Design review of a minibinder against enterobactin synthase component D

The starting design was an 82-residue minibinder, modelled with a strand and a helix lying against enterobactin synthase component D from Erythrobacteraceae.

Target sequence: MVPQRREEFAAGRTAVRMAAMEDGSEPFAVPIGIDRAPIWPKGIIGSITHSSDVCLAAISRSERFAAIGIDVEPYATLPPDIAAEVVHEGDGLELESGNAPLTQHDVVGIFSAKEAAYKCQFPLTGSMLGFDALSIRLMPQSHRFEARFEKSVGSFRTGDTLDGGYALVGNHVLTVASISTERWEKLISCDKQAAHA

Starting binder: MSRRERRRTPEYKKKRREKAEKRAARLEKKIEKGEYDDDDEDESFIHFLELLDPDIFMAIYAGKKGKIYTADEILLKDEEEE

Computed backbone of the complex, before any changes:
């Protein structure tokens, strides 16, 4: 593990400790899984994200949430080859005036939203996704995004969505995606009914 | 009514959304004008926290500044300054 990754790992676990203290929880370990995803204790959902300057952690013990994903990225343009991998036909920008062309900085918003949505779905489905599996509708004036599945992923079907928050925070883009337990249970129930029909 | 219970009410959620929209507009204008500074970083983080459900607990570790913040700590202070 390179020195920067060790610093990021320590910062992430410090942030988790502080969030847990605010919740009133005793400290707990969050080891790394096979896919480098955090392993949360039973009854806890969470997400960790970092940039070179900051690290954020979010957790919840509330049974109202099935999963959460967060992401932070520098508010800067992506290298063209990365941007080309990230942005697909279904991705778009919606302003109050209607749909608008993506700027180079909106591409970072799309990227961050896809990262947050990926982190949100992964604990539920176990599925690795490419950037083409999700389409983002970015709505910066309302500080939201919608991630739409372009294919079936576990109990998510094509056209199902995850809702997210989007904000510019200084020189960073911050995104959050979540799904309620009620919404997730409905998806699972519909999937089981279709399988047995 | 506890602070956690108050934060779940429709009335509080509406006020928080309206406050968040105003804060976001101020920050966006500063960024467009190139006037964004370190003090605006705290306002931007408050905005991000305003988007979160009250049952989500978040902390930021800012290693270079040697600071750590929790969401509840920041939002509580913001409410008291009203």
């Amino acid at each position: 593990m390179v020195p920067q990754r060790r610093e990021e790992f320590a910062a992430g676990r410090t942030a988790v400790r502080m969030a847990a203290m605010e919740d009133g929880s005793e400290p707990f370990a969050v080891p790394i899984g096979i896919d480098r995803a955090p392993i949360w204790p039973k009854g806890i959902i969470g997400s960790i994200t970092h940039s070179s300057d900051v690290c954020l952690a979010a957790i919840s013990r509330s049974e109202r949430f099935a999963a959460i994903g967060i992401d932070v990225e520098p508010y800067a343009t992506l290298p063209p080859d990365i941007a080309a991998e990230v942005v697909h036909e279904g991705d778009g920008l919606e302003l109050e005036s209607g749909n608008a062309p993506l700027t180079q900085h909106d591409v970072v918003g799309i990227f961050s939203a896809k990262e947050a949505a990926y982190k949100c779905q992964f604990p539920l489905t176990g599925s690795m996704l490419g950037f083409d599996a999700l389409s983002i509708r970015l709505m910066p004036q309302s500080h939201r995004f919608e991630a739409r599945f372009e294919k079936s992923v576990g109990s998510f079907r094509t056209g199902d969505t995850l809702d997210g928050g989007y904000a510019l925070v200084g020189n960073h883009v911050l995104t959050v995606a979540s799904i309620s337990t009620e919404r997730w249970e409905k998806l699972i129930s519909c999937d089981k009914q279709a399988a047995h029909a | 009514m506890s602070r956690r219970e108050r934060r779940r009410t429709p009335e509080y959620k509406k006020k928080r959304r309206e406050k968040a929209e105003k804060r976001a507009a101020r920050l966006e204008k500063k960024i467009e004008k190139g006037e964004y500074d370190d003090d605006d970083e705290d306002e931007s983080f408050i905005h991000f926290l305003e988007l979160l459900d009250p049952d989500i607990f978040m902390a930021i570790y800012a290693g270079k500044k040697g600071k750590i913040y929790t969401a509840d700590e920041i939002l509580l202070k913001d409410e008291e300054e009203e």

The binder's first strand, Phe57 to Tyr61, paired backbone to backbone with target Ile59, Ala57 and Cys55. Its side chains pointed alternately toward a target helix and toward the strand surface around target Leu56. The binder's third helix set Phe48 on that same surface, and the connecting loop placed two aspartates beside target Arg64. All structures and binding changes described here were computed, and none was confirmed by measurement.

1. Mutant D53W/T70W was predicted to lower affinity relative to the starting design, which remained the reference. Binder Asp53 had formed a salt bridge with target Arg64, while binder Thr70 had touched target Met18 and hydrogen-bonded to Glu22. The mutant could not be placed reliably. Trading small polar partners for bulky rings may have been the cause, but neither swap was tested alone.

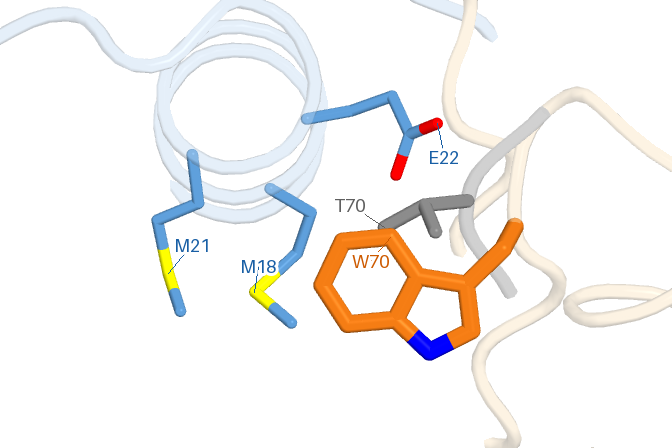
T70W near target Met18, Met21 and Glu22, with the old side chain gray, the new one orange and target residues blue. Dashes in these pictures mark polar contacts in a single prediction; the text follows the consensus of the predictions, so the two can differ.

2. The model said I31K/F57V left the interface about as strong as before. Binder position 31 made no lasting target contact as either residue. Val57 kept the phenylalanine's contacts with target Ala19, Glu22 and Asp23 and its backbone bond to Ile59, suggesting that the ring was dispensable. The reference was unchanged.

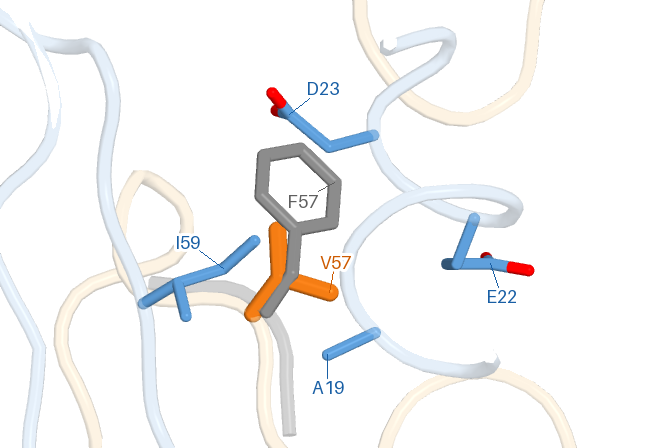
F57V beside target Ala19, Glu22, Asp23 and Ile59.

3. With D55E/A59I, the predicted association deteriorated. Binder Asp55 had bonded to target Ser60 and Arg64, and binder Ala59 had nestled against Ala15, Met18 and Ala19 of the target helix. No dependable pose emerged. Isoleucine may have been too large for that space, although the longer acid at 55 could also have contributed.

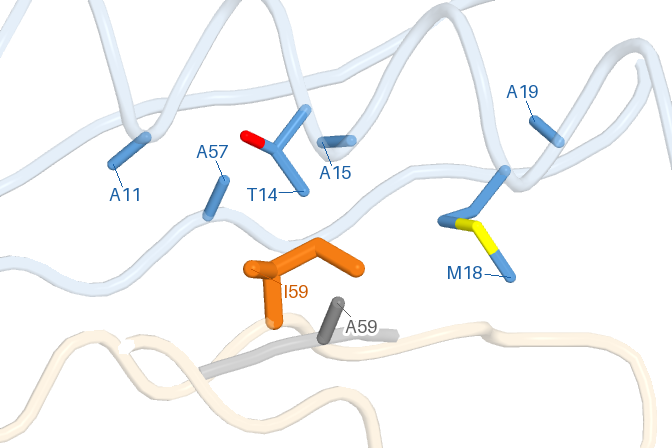
A59I among target Ala11, Thr14, Ala15, Met18, Ala19 and Ala57.

4. Mutant F48L was computed to be affinity-lowering. From the binder's third helix, Phe48 had covered target Leu56, Ala167, Leu174, Thr175 and Val176. With leucine as the only change, the binding geometry became uncertain. This largely nonpolar patch probably needed the breadth of the ring as well as its hydrophobicity.

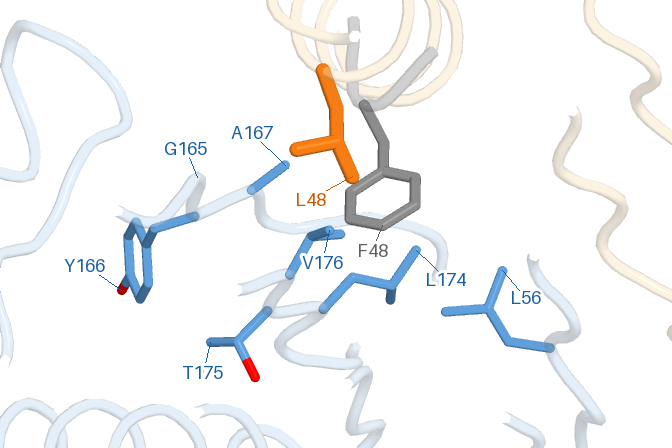
F48L with target Leu56, Gly165 to Ala167 and Leu174 to Val176.

5. According to the model, M58L preserved the strength of the interface. In the binder's pairing strand, Met58 had touched target Leu56 and Ile70, whereas leucine touched target Leu56 and Ala58. A nonpolar side chain of similar volume apparently served equally well, and the reference kept methionine.

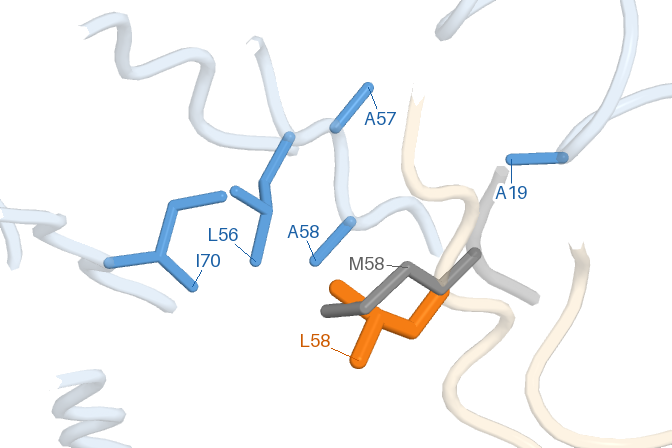
M58L near target Ala19, Leu56, Ala57, Ala58 and Ile70.

6. With S44Y/I56T, modelled binding seemed to weaken. Binder Ser44 had rested on target Val169, and binder Ile56 had reached from the loop to target Phe65 and Ile68. The mutant had no trustworthy placement. Tyrosine might have crowded the helix contact, or threonine might have been too polar for the loop's hydrophobic neighbours.

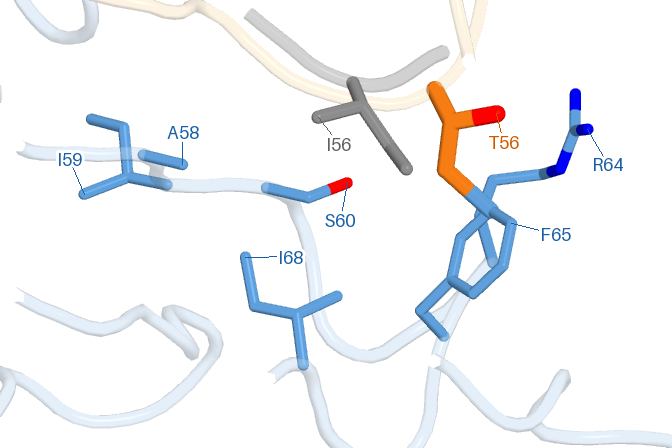
I56T with target Ala58 to Ser60, Arg64, Phe65 and Ile68.

7. Mutant F57V, now on its own, was predicted to preserve affinity. Valine again matched phenylalanine's contacts with target Ala19, Glu22 and Asp23 and kept the backbone pairing with Ile59. This supported the inference that the ring added little, but the swap was not carried forward.

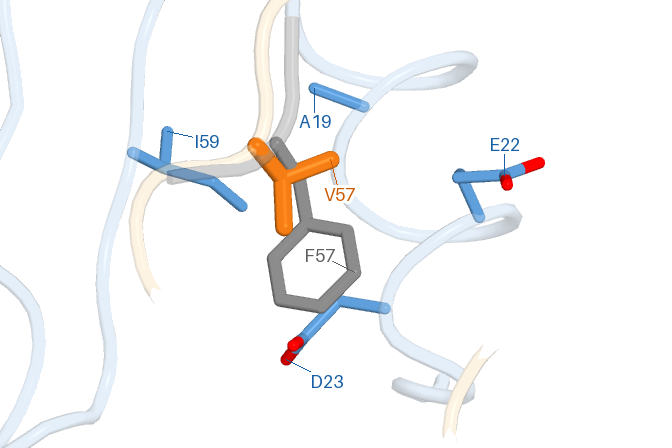
F57V with target Ala19, Glu22, Asp23 and Ile59.

8. The model said S44V/L52Q strengthened the interface, and this mutant became the reference. Binder Val44 lay on target Val169 as serine had, and binder Gln52 on target Val176 as leucine had. Elsewhere, binder Arg7 gained a salt bridge to target Glu22, while binder Asp53 and Lys64 lost theirs. These contacts did not clearly explain the gain, and neither swap could be credited alone.

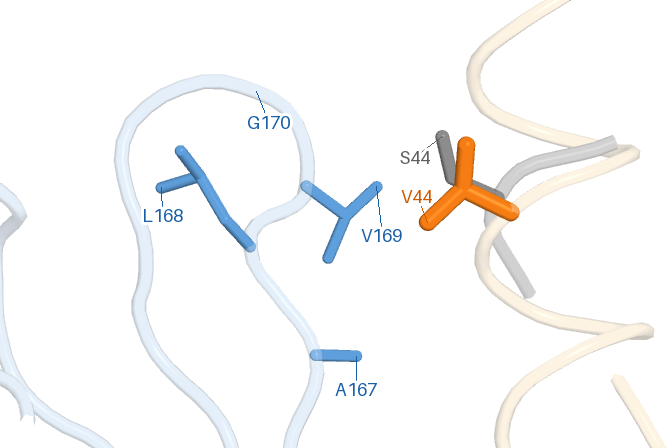
S44V beside target Ala167, Leu168, Val169 and Gly170.

9. With R8N/M58Y, the computed association deteriorated sharply against the new reference. Binder Arg8 had sat against the like-charged target Arg64, and binder Met58 against target Leu56 and Ala58. No reliable complex was obtained. Removing a repulsion would ordinarily help, which made the bulky tyrosine the likelier cause.

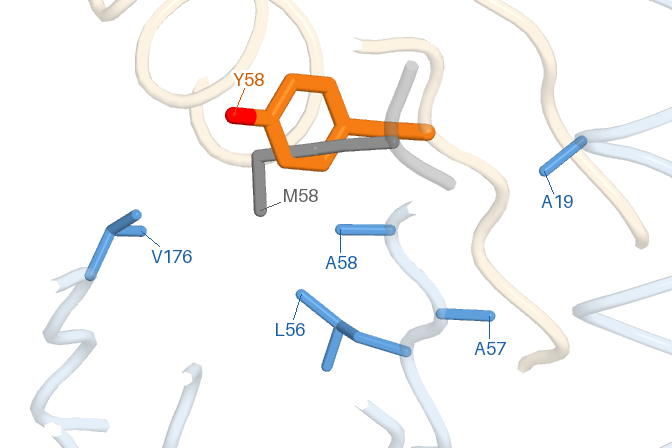
M58Y near target Ala19, Leu56, Ala57, Ala58 and Val176.

10. Mutant R3L/D55S was predicted to reduce affinity. Binder Arg3 had only grazed target Met21 and Glu22, and leucine found no stable partner. Ser55 kept the backbone hydrogen bond to target Ser60 but replaced aspartate's salt bridge to target Arg64 with a hydrogen bond. Binder Arg7 also lost its bridge to target Glu22, so poorer charge pairing was a plausible explanation.

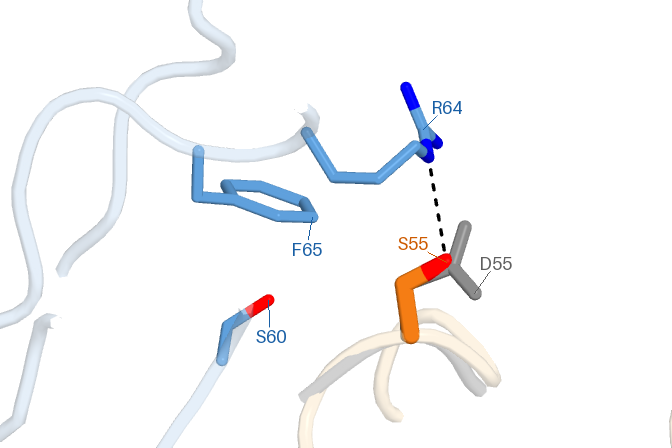
D55S beside target Ser60, Arg64 and Phe65.

11. In the model, M58Y alone weakened the interface greatly. Methionine had fitted against target Leu56 and Ala58, whereas tyrosine left the binder without a convincing pose. This swap was therefore enough to account for mutant 9. Since leucine had been tolerated, the site appeared to accept aliphatic chains but not a large, rigid ring with a polar tip.

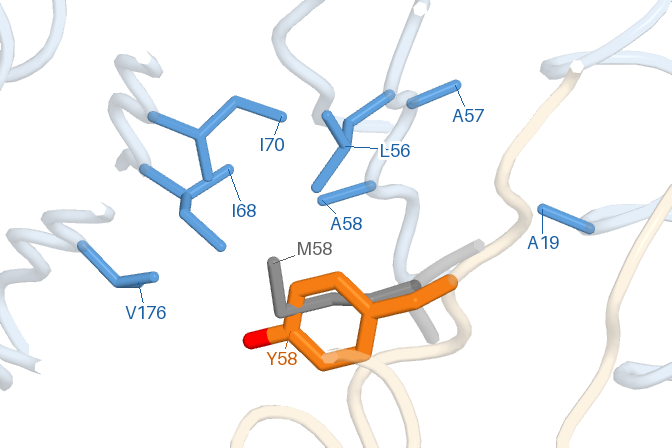
M58Y among target Ala19, Leu56 to Ala58, Ile68, Ile70 and Val176.

12. With R3K/F45V, predicted binding fell steeply. Binder Arg3 had been at the fringe, near target Met21 and Glu22, while binder Phe45 had covered target Val169 and Leu174. The mutant's position was uncertain. Lysine kept the charge, so the loss of aromatic packing was the more probable cause, though it was not isolated.

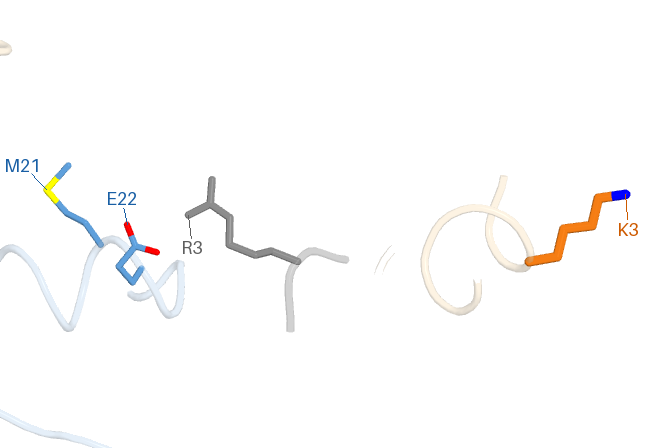
R3K near target Met21 and Glu22, with the mutant laid onto the earlier design's pose.

13. Mutant F57A was computed to be affinity-enhancing and became the reference. Like the phenylalanine, Ala57 touched target Glu22 and Asp23 and paired with the backbone of Ile59, so the contacts did not explain the gain. A methyl group may have fitted this acidic edge more easily than a ring, although the partial trim to valine had been neutral in the starting design.

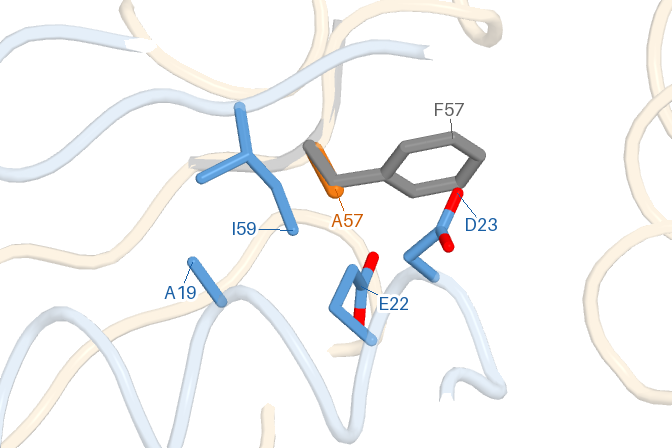
F57A beside target Ala19, Glu22, Asp23 and Ile59.

14. The model said F45L/M58Y severely weakened the interface. Binder Leu45 kept target Val169 but no longer reached Leu174. Binder Tyr58 touched only target Ala58, where methionine had also met Leu56 and Val176. Both swaps thinned the hydrophobic packing, but M58Y had been so costly alone that the share of F45L was unclear.

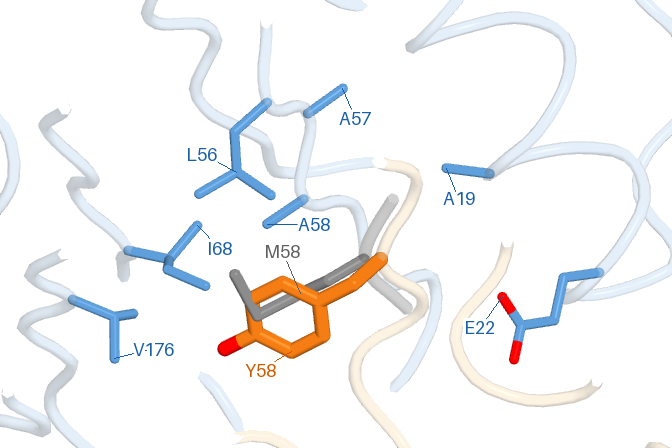
M58Y with target Ala19, Glu22, Leu56 to Ala58, Ile68 and Val176.

15. With E41K/D42K, the modelled association seemed to deteriorate greatly. Binder Glu41 had lain against target Val169 and Gly170, and lysine instead hydrogen-bonded to target Asn171. Binder Asp42 had lacked a steady partner, and Lys42 merely brushed target Val54. Binder Arg3 and Arg4 also lost contacts, hinting that the charge reversals on the third helix had disturbed the seating of the first.

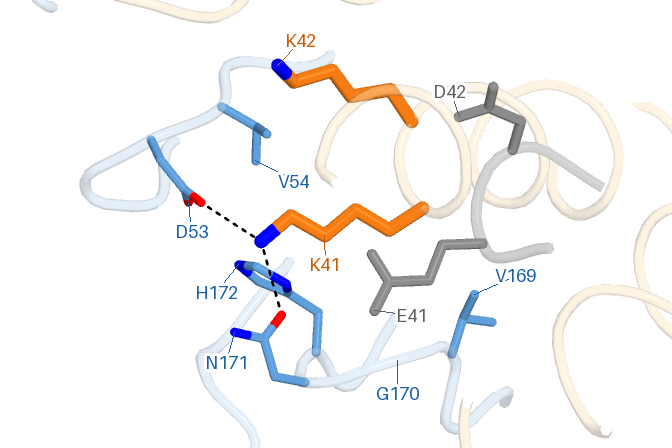
E41K/D42K near target Asp53, Val54 and Val169 to His172.

16. Mutant R7K/Y61I was predicted to be affinity-preserving and was not adopted. Lys7 retained arginine's salt bridge to target Glu22 and added a hydrogen bond to its backbone. Ile61 stayed paired with target Cys55, while its side-chain contact moved from target Ala11 to Thr14 and Ala15. Keeping the charge and the strand pairing apparently sufficed.

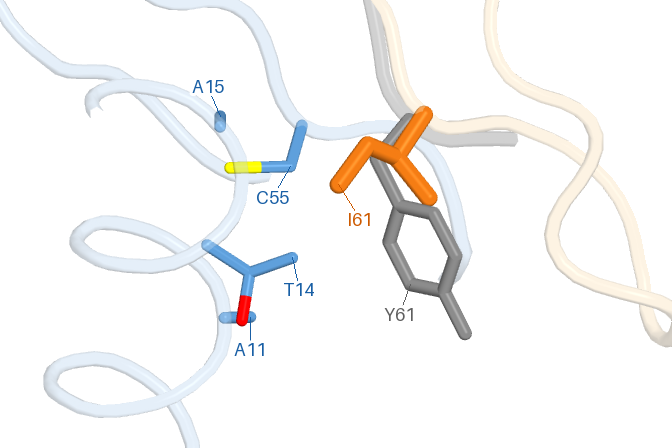
Y61I beside target Ala11, Thr14, Ala15 and Cys55.

17. The model said V44S/G63K strengthened the interface, making this mutant the reference. The restored Ser44 touched target Val169 as valine had. Lys63 kept glycine's backbone pairing with target Asp53, added packing against that residue and target Ala11, and hydrogen-bonded to the backbone of target Ser52. Salt bridges also formed from binder Lys64 to target Asp53 and from binder Arg8 to target Glu63. The new contacts pointed toward G63K, but it was not tested alone.

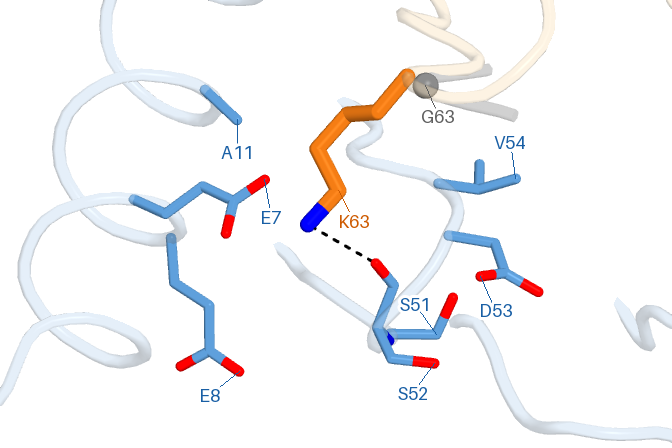
G63K among target Glu7, Glu8, Ala11 and Ser51 to Val54.

Mutant 17 was the best design overall and was predicted to bind far better than the start. It carried L52Q/F57A/G63K, position 44 having returned to serine.

Final binder: MSRRERRRTPEYKKKRREKAEKRAARLEKKIEKGEYDDDDEDESFIHFLELQDPDIAMAIYAKKKGKIYTADEILLKDEEEE

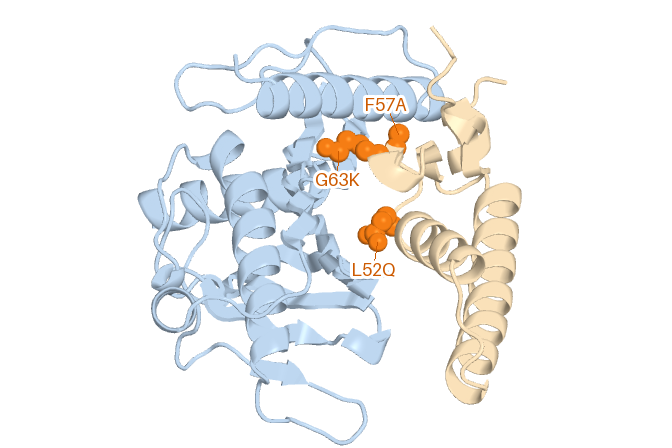
The final complex, with the target pale blue, the binder pale orange and the side chains that differ from the start as orange spheres.

The predictions favored a binder strand paired along target Cys55 to Ile59, with side chains sized to their surroundings. On the binder, that meant alanine at 57, methionine or leucine at 58 and probably a small residue at 59, while 61 accepted tyrosine or isoleucine. Beside the strand, they favored Phe48, and probably Phe45, over the hydrophobic patch around target Leu174, with a nonpolar binder Ile56 against target Phe65 and Ile68.

At the rim, the favored designs set binder Asp55 against target Arg64, a positive residue at binder position 7 against target Glu22, and binder Lys63 and Lys64 beside target Asp53. Binder Gln52 arrived in a favorable pair of swaps but had no steady contact in the final complex. The clearest things to avoid were tyrosine at 58 and leucine at 48, each predicted to weaken binding on its own. On the less certain evidence of paired swaps, the predictions also disfavored shrinking Phe45, replacing Asp55, putting lysines at 41 and 42, and putting tryptophans at 53 and 70.